Researcher: The target is a bacterial isocitrate lyase/phosphoenolpyruvate mutase family protein: MLPIIADGEAGFGGPLNVFELTKKFIKAGAAGVHFEDQLASEKKCGHMGGKVLIPTSQAVKNLKAARLAADIADVPLIILARTDANAAKLITNDHDENDKPFLTGERSPEGFYYVKSGIDQAISRGLAYAPYSDLIWCETATPNLEEAKKFADAIHKKYPGKLLAYNCSPS

The starting nanobody, numbered sequentially: QVQLVESGGGLVQAEGSLRLSCLVSGDISGRAYTGWYRQAPGKQREFVARIYRAGDKIYADSVRGRFTISKDNSKKTLYLQMGSLQPEDTAVYYCRLYPLGFYWGQGTQVTVSS

Backbone model:
Amino acid sequence: MLPIIADGEAGFGGPLNVFELTKKFIKAGAAGVHFEDQLASEKKCGHMGGKVLIPTSQAVKNLKAARLAADIADVPLIILARTDANAAKLITNDHDENDKPFLTGERSPEGFYYVKSGIDQAISRGLAYAPYSDLIWCETATPNLEEAKKFADAIHKKYPGKLLAYNCSPS
Amino acid sequence: QVQLVESGGGLVQAEGSLRLSCLVSGDISGRAYTGWYRQAPGKQREFVARIYRAGDKIYADSVRGRFTISKDNSKKTLYLQMGSLQPEDTAVYYCRLYPLGFYWGQGTQVTVSS
Repeated sequence: MLPIIADGEAGFGGPLNVFELTKKFIKAGAAGVHFEDQLASEKKCGHMGGKVLIPTSQAVKNLKAARLAADIADVPLIILARTDANAAKLITNDHDENDKPFLTGERSPEGFYYVKSGIDQAISRGLAYAPYSDLIWCETATPNLEEAKKFADAIHKKYPGKLLAYNCSPS
Repeated sequence: QVQLVESGGGLVQAEGSLRLSCLVSGDISGRAYTGWYRQAPGKQREFVARIYRAGDKIYADSVRGRFTISKDNSKKTLYLQMGSLQPEDTAVYYCRLYPLGFYWGQGTQVTVSS
């Protein structure tokens, strides 16, 4: 049987949902699961001005909830942290210290906060997720070798040997 | 190759304390130190505690407030300080290096007499 990595998407509204979803994936025999740091409701709407990030601390809480589900089930589940911060220009709030360096000071018409997208934002997220995941996944629309190298170098400087992925998924 | 060696178990009276150690050897690049599990006779193995690479700690409800997990990265050692021990804590205790669940030690027996 081939190992299956289940798609947890944005975790459907927070750590309680992530915990329950991870339990379901474990029962279904998944070898791993990935979760992303986008706001779940905006991902499903589709017509907004792009990706909306949840706060870094909330994404970390989601990863910890997934790990707790695996711990209780006594399953060596592989947990992948996907960041969409390379492309994301919006975030739900301005409170998280990891997010503040990227705030532009402007608000969207819907009340979200504009952030500076790019590889530096993705690196910031990757560094925050590294202790709580088995692999960090940097999502991008356009492949860029120099970006990928910058991401890997920055993460590996602090977390040597951390498993990384750099994925292109044009929308 | 990675090896895990648990130690520090033994016989202790109820309300007593023990400190378990888990020496980790080998290359663990990119992996987080994990934590402790236990298995009582006739029961399934259960989660006890986890410590993340960043230092955050998570405990099973049954041990919260009585057990403390810690690590010493320079000694490659994971610890479990067990206090206020009760007969139901009697089990073989295992440390684990995640995500590679195949890396279990032989365990160390903890027996709590009433």

Modeller: All structures and binding changes here come from computed predictions, not measurements.

Researcher: What happens with tyrosine 33 to aspartate in CDR1 and tyrosine 52 to phenylalanine in CDR2?

Modeller: The modelled interaction gets stronger, making this the reference. Phe52 keeps its ring against the target's Lys64, Arg67 and Tyr132, while Asp33 newly grazes target Pro131. The pose shifts, bringing framework Phe47 against the target's helical Leu68 and Ile72 but costing some CDR3 contacts. Neither edit can be credited alone.

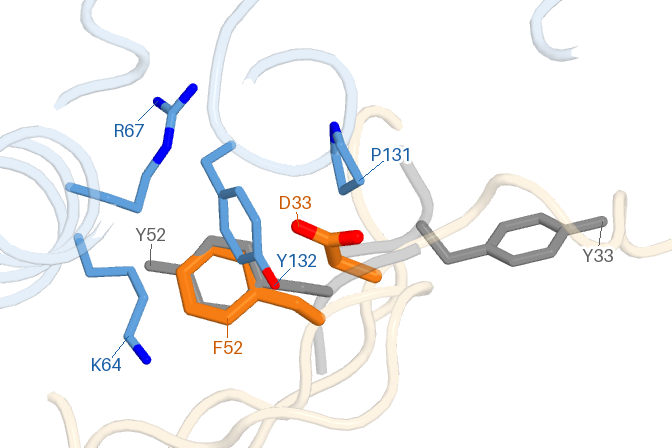
Tyrosine 33 to aspartate and tyrosine 52 to phenylalanine near target Lys64, Arg67, Pro131 and Tyr132, with old side chains gray, new ones orange and target residues blue. Dashes in these pictures mark polar contacts in a single prediction; only those that persist from model to model count as bonds in the text.

Researcher: And proline 99 to tyrosine, in CDR3?

Modeller: This is expected to help and carries forward. Pro99 had no steady contact, and Tyr99 only brushes target Gly161. However, neighboring Tyr98 settles against target Arg67 and Pro76, and the binder's Arg96 switches its salt bridge from Asp74 to Asp71. Removing proline's backbone constraint may let the loop fit better.

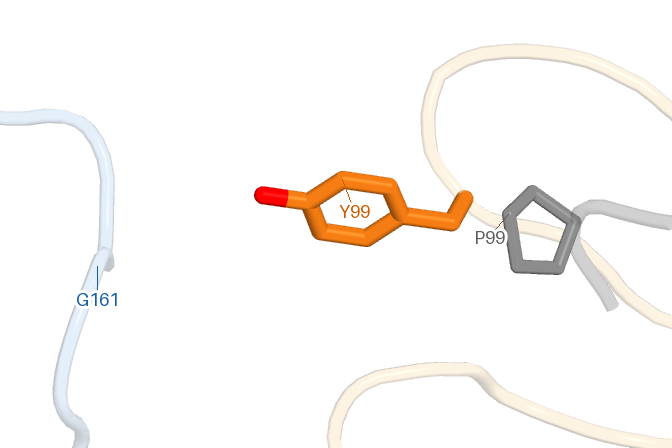
Proline 99 to tyrosine, with target Gly161.

Researcher: Next door, leucine 100 to methionine?

Modeller: Predicted binding is about the same, so the reference stays. Both hydrophobic side chains lie against the target's Ile78, Asp134 and Leu163.

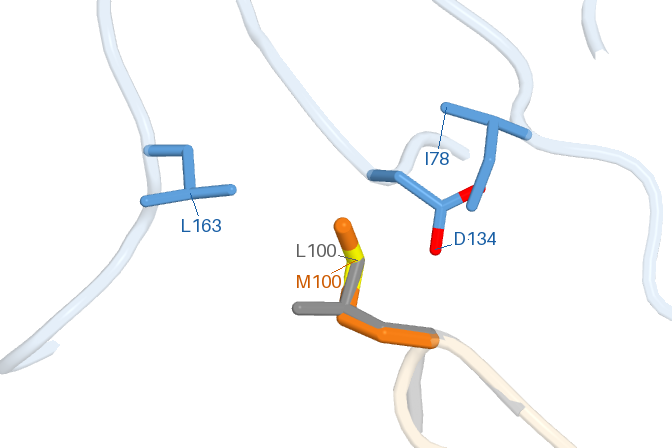
Leucine 100 to methionine, with target Ile78, Asp134 and Leu163.

Researcher: What about phenylalanine 52 to tryptophan with tyrosine 98 to glutamine?

Modeller: The modelled interaction holds level, and neither is kept. Trp52 retains phenylalanine's partners. Tyr98 hydrogen-bonded to target Asp134 and the Leu77 backbone, whereas Gln98 makes only glancing contacts. Either that loss matters little or the larger ring offsets it.

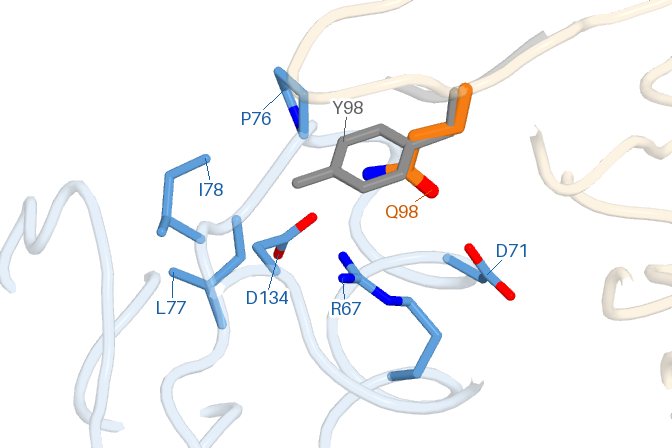
Tyrosine 98 to glutamine, with target Arg67, Pro76, Leu77 and Asp134.

Researcher: Arginine 50 to lysine in CDR2, plus arginine 96 to asparagine in CDR3?

Modeller: No real change is predicted, leaving the reference in place. Lys50 preserves the salt bridge to target Asp71, while Asn96 loses its own. A positive charge at 50 may be enough for that carboxylate.

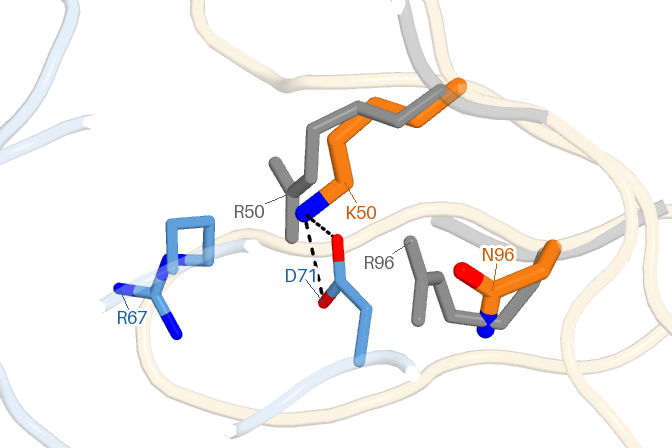
Arginine 50 to lysine and arginine 96 to asparagine, with target Arg67 and Asp71.

Researcher: How about aspartate 56 to asparagine in CDR2 and phenylalanine 102 to isoleucine in CDR3?

Modeller: The pair is expected to hurt badly, with no reliable placement for the binder. In the reference, Asp56 forms a salt bridge with target Lys64 and a hydrogen bond with Tyr132, while Phe102 covers the target's Asp74, Val75 and Pro76 loop. Losing the charge, the ring or both could be responsible.

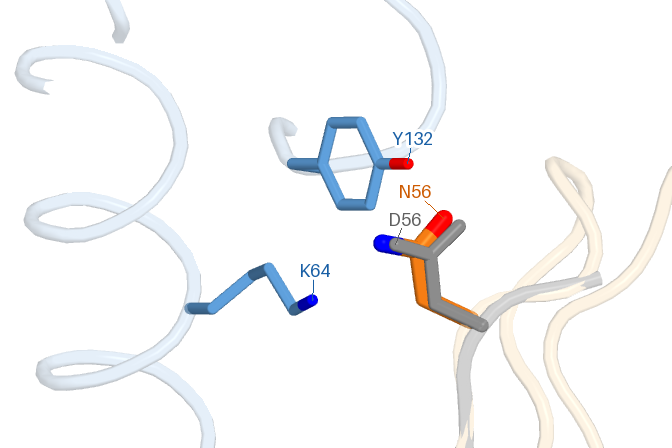
Aspartate 56 to asparagine, laid onto the earlier pose, with target Lys64 and Tyr132.

Researcher: Within CDR2, arginine 50 to glutamate and arginine 53 to lysine?

Modeller: The modelled interaction gets far weaker, and the pose is uncertain. Arg53 rested against target Tyr159, and Arg50 paired with Asp71. Glutamate would plausibly repel that aspartate, despite complementing nearby target Arg67, though the edits aren't separated.

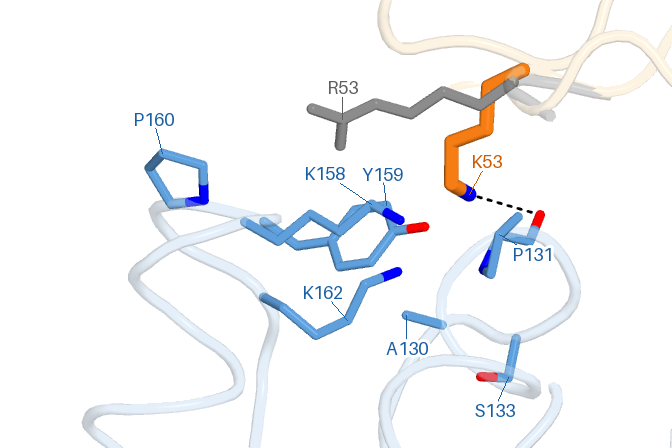
Arginine 53 to lysine, with target residues including Pro131, Lys158 and Tyr159.

Researcher: Take isoleucine 58 to phenylalanine in CDR2, with tyrosine 98 to aspartate.

Modeller: Predicted binding weakens sharply. Phe58 keeps isoleucine's contact with target Leu68 and adds Lys64. Asp98, though, gives up tyrosine's contacts and sits near the target's negative Asp71, while Leu100 and Phe102 lose some of theirs. Since neutral glutamine was tolerated at 98, charge repulsion is a reasonable suspect.

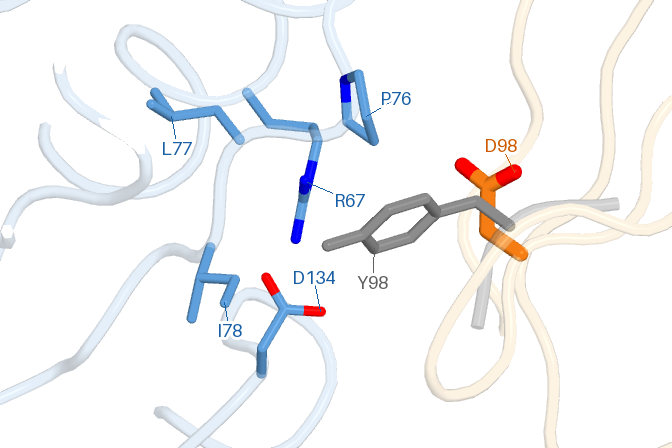
Tyrosine 98 to aspartate, with target Arg67, Pro76, Leu77 and Asp134.

Researcher: And alanine 54 to lysine in CDR2, with phenylalanine 102 to leucine?

Modeller: These are expected to hurt. Lys54 adds target Tyr132 to alanine's Pro131 contact but approaches the like-charged Lys158. Leu102 loses the loop that phenylalanine covered, and the binder's Tyr98 slips too, suggesting the ring helps seat CDR3.

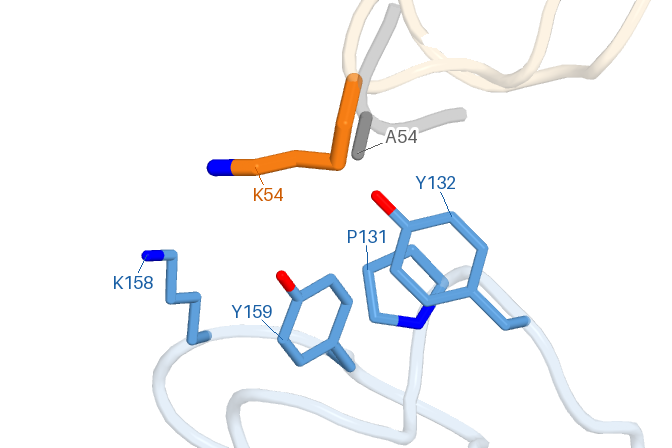
Alanine 54 to lysine, with target Pro131, Tyr132, Lys158 and Tyr159.

Researcher: Arginine 50 to leucine, together with tyrosine 99 to glutamine?

Modeller: The modelled interaction becomes much weaker. Leu50 cannot form a salt bridge and only skims target Arg67 and Asp71, while Gln99 loses the light touch on Gly161. Framework Tyr37 and Phe47 also shed contacts. The missing positive charge may be the larger problem.

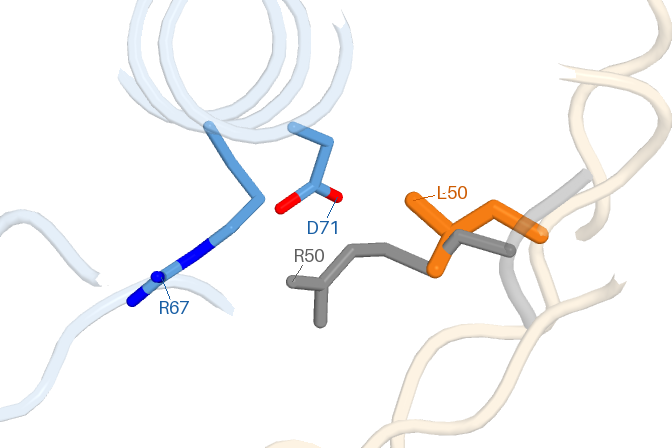
Arginine 50 to leucine, with target Arg67 and Asp71.

Researcher: What of isoleucine 58 to glutamate, with glycine 101 to histidine in CDR3?

Modeller: Predicted binding hardly moves, and the reference stands. Glu58 merely brushes target Lys64 and Leu68, and His101 loses glycine's faint contact with Pro76. Both positions seem peripheral.

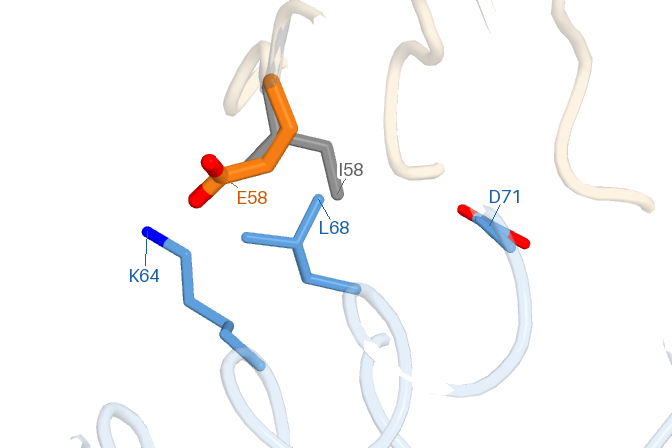
Isoleucine 58 to glutamate, with target Lys64, Leu68 and Asp71.

Researcher: Phenylalanine 52 to leucine, alone?

Modeller: It is expected to hurt severely, and no dependable pose emerges. Tyrosine, phenylalanine and tryptophan all lay against target Lys64, Arg67 and Tyr132. Those long cationic side chains and the tyrosine probably favor a flat aromatic face, which leucine lacks.

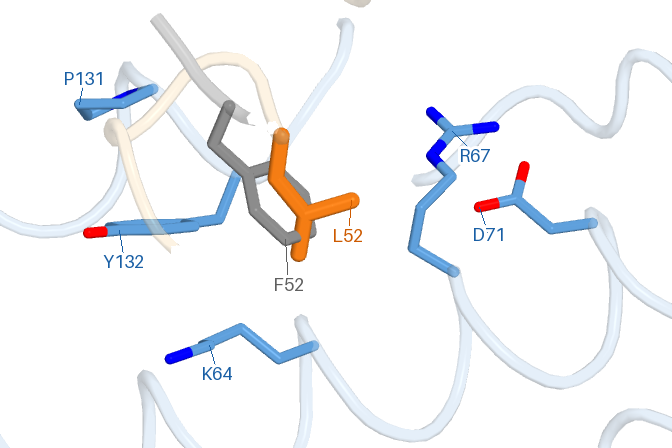
Phenylalanine 52 to leucine, laid onto the earlier pose, with target Lys64, Arg67 and Tyr132.

Researcher: Suppose we pair arginine 50 to tyrosine with alanine 54 to tyrosine.

Modeller: The modelled interaction gets far weaker. Tyr50 replaces the salt bridge to target Asp71 with a hydrogen bond, and Tyr54 trades Pro131 for Lys64 and Tyr132. Framework Tyr37 and Arg45 lose hold of target Asp74, perhaps because the new rings displace the binder.

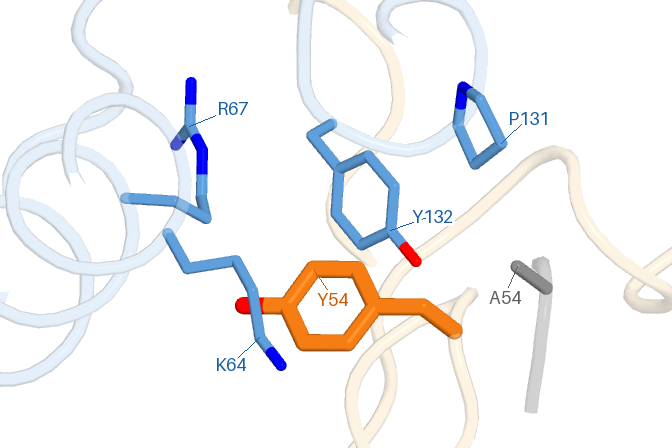
Alanine 54 to tyrosine, with target Lys64, Arg67, Pro131 and Tyr132.

Researcher: And arginine 50 to tyrosine with tyrosine 99 to arginine?

Modeller: A large loss is predicted. Arg99 finds no steady partner, Tyr50 again hydrogen-bonds to target Asp71, and the framework again releases Asp74. The repetition points toward position 50, where a hydrogen bond seems a poor substitute for charge.

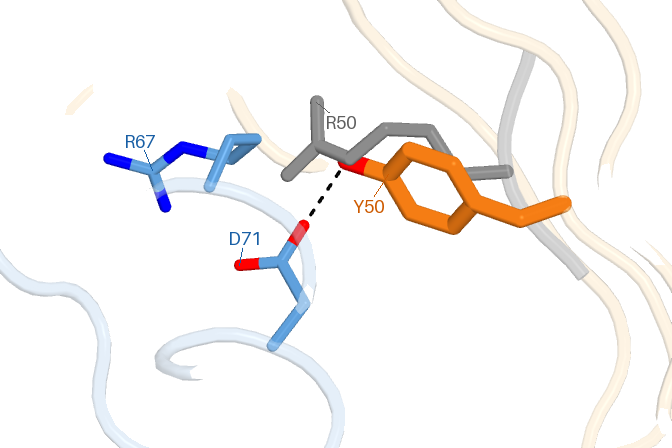
Arginine 50 to tyrosine, with target Arg67 and Asp71.

Researcher: What about threonine 34 to glycine in CDR1 and tyrosine 59 to aspartate in CDR2?

Modeller: Together they are expected to help, giving a new reference. Neither position steadily touches the target, before or after. The binder's Arg50 fits closer against Asp71 and Arg53 reaches Pro131, while Leu100 leaves Ile78. These contacts don't clearly explain the gain.

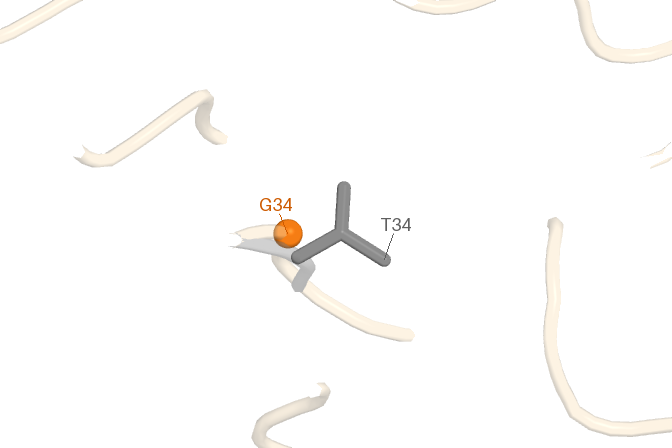
Threonine 34 to glycine, with no target residue close enough to draw.

Researcher: Which design is best overall?

Modeller: That one, with a confidently modelled interface and far stronger predicted binding than the start. It carries Asp33, Gly34, Phe52, Asp59 and Tyr99: QVQLVESGGGLVQAEGSLRLSCLVSGDISGRADGGWYRQAPGKQREFVARIFRAGDKIDADSVRGRFTISKDNSKKTLYLQMGSLQPEDTAVYYCRLYYLGFYWGQGTQVTVSS

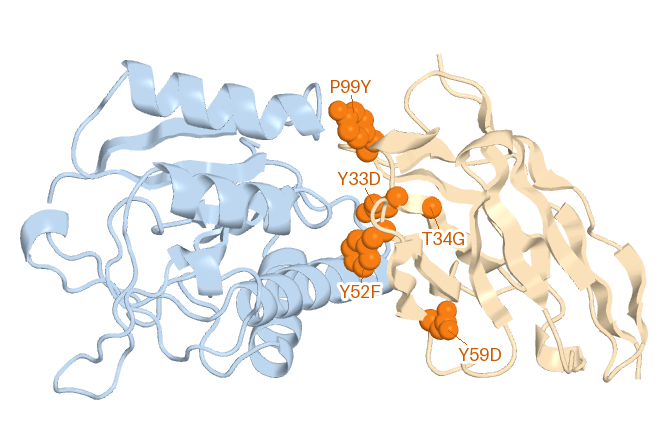
The final complex, with the target pale blue, the binder pale orange and changed side chains as orange spheres.

Researcher: What does this target want from a binder?

Modeller: The predictions favor an aromatic ring at binder position 52, against target Lys64, Arg67 and Tyr132. That is the clearest lesson, because a lone edit supports it. Paired edits suggest keeping a positive charge at 50 for Asp71, aspartate at 56 for Lys64, and phenylalanine at 102 over the Pro76 loop.

Framework Tyr37, Arg45 and Phe47 hold the target from Leu68 to Asp74, though they were never varied. In CDR3, tyrosine is favored over proline at 99, and either leucine or methionine suits 100.

The predictions argue against leucine at 52 and, less directly, against neutral or acidic residues at 50, aspartate at 98 and bulky side chains at 54.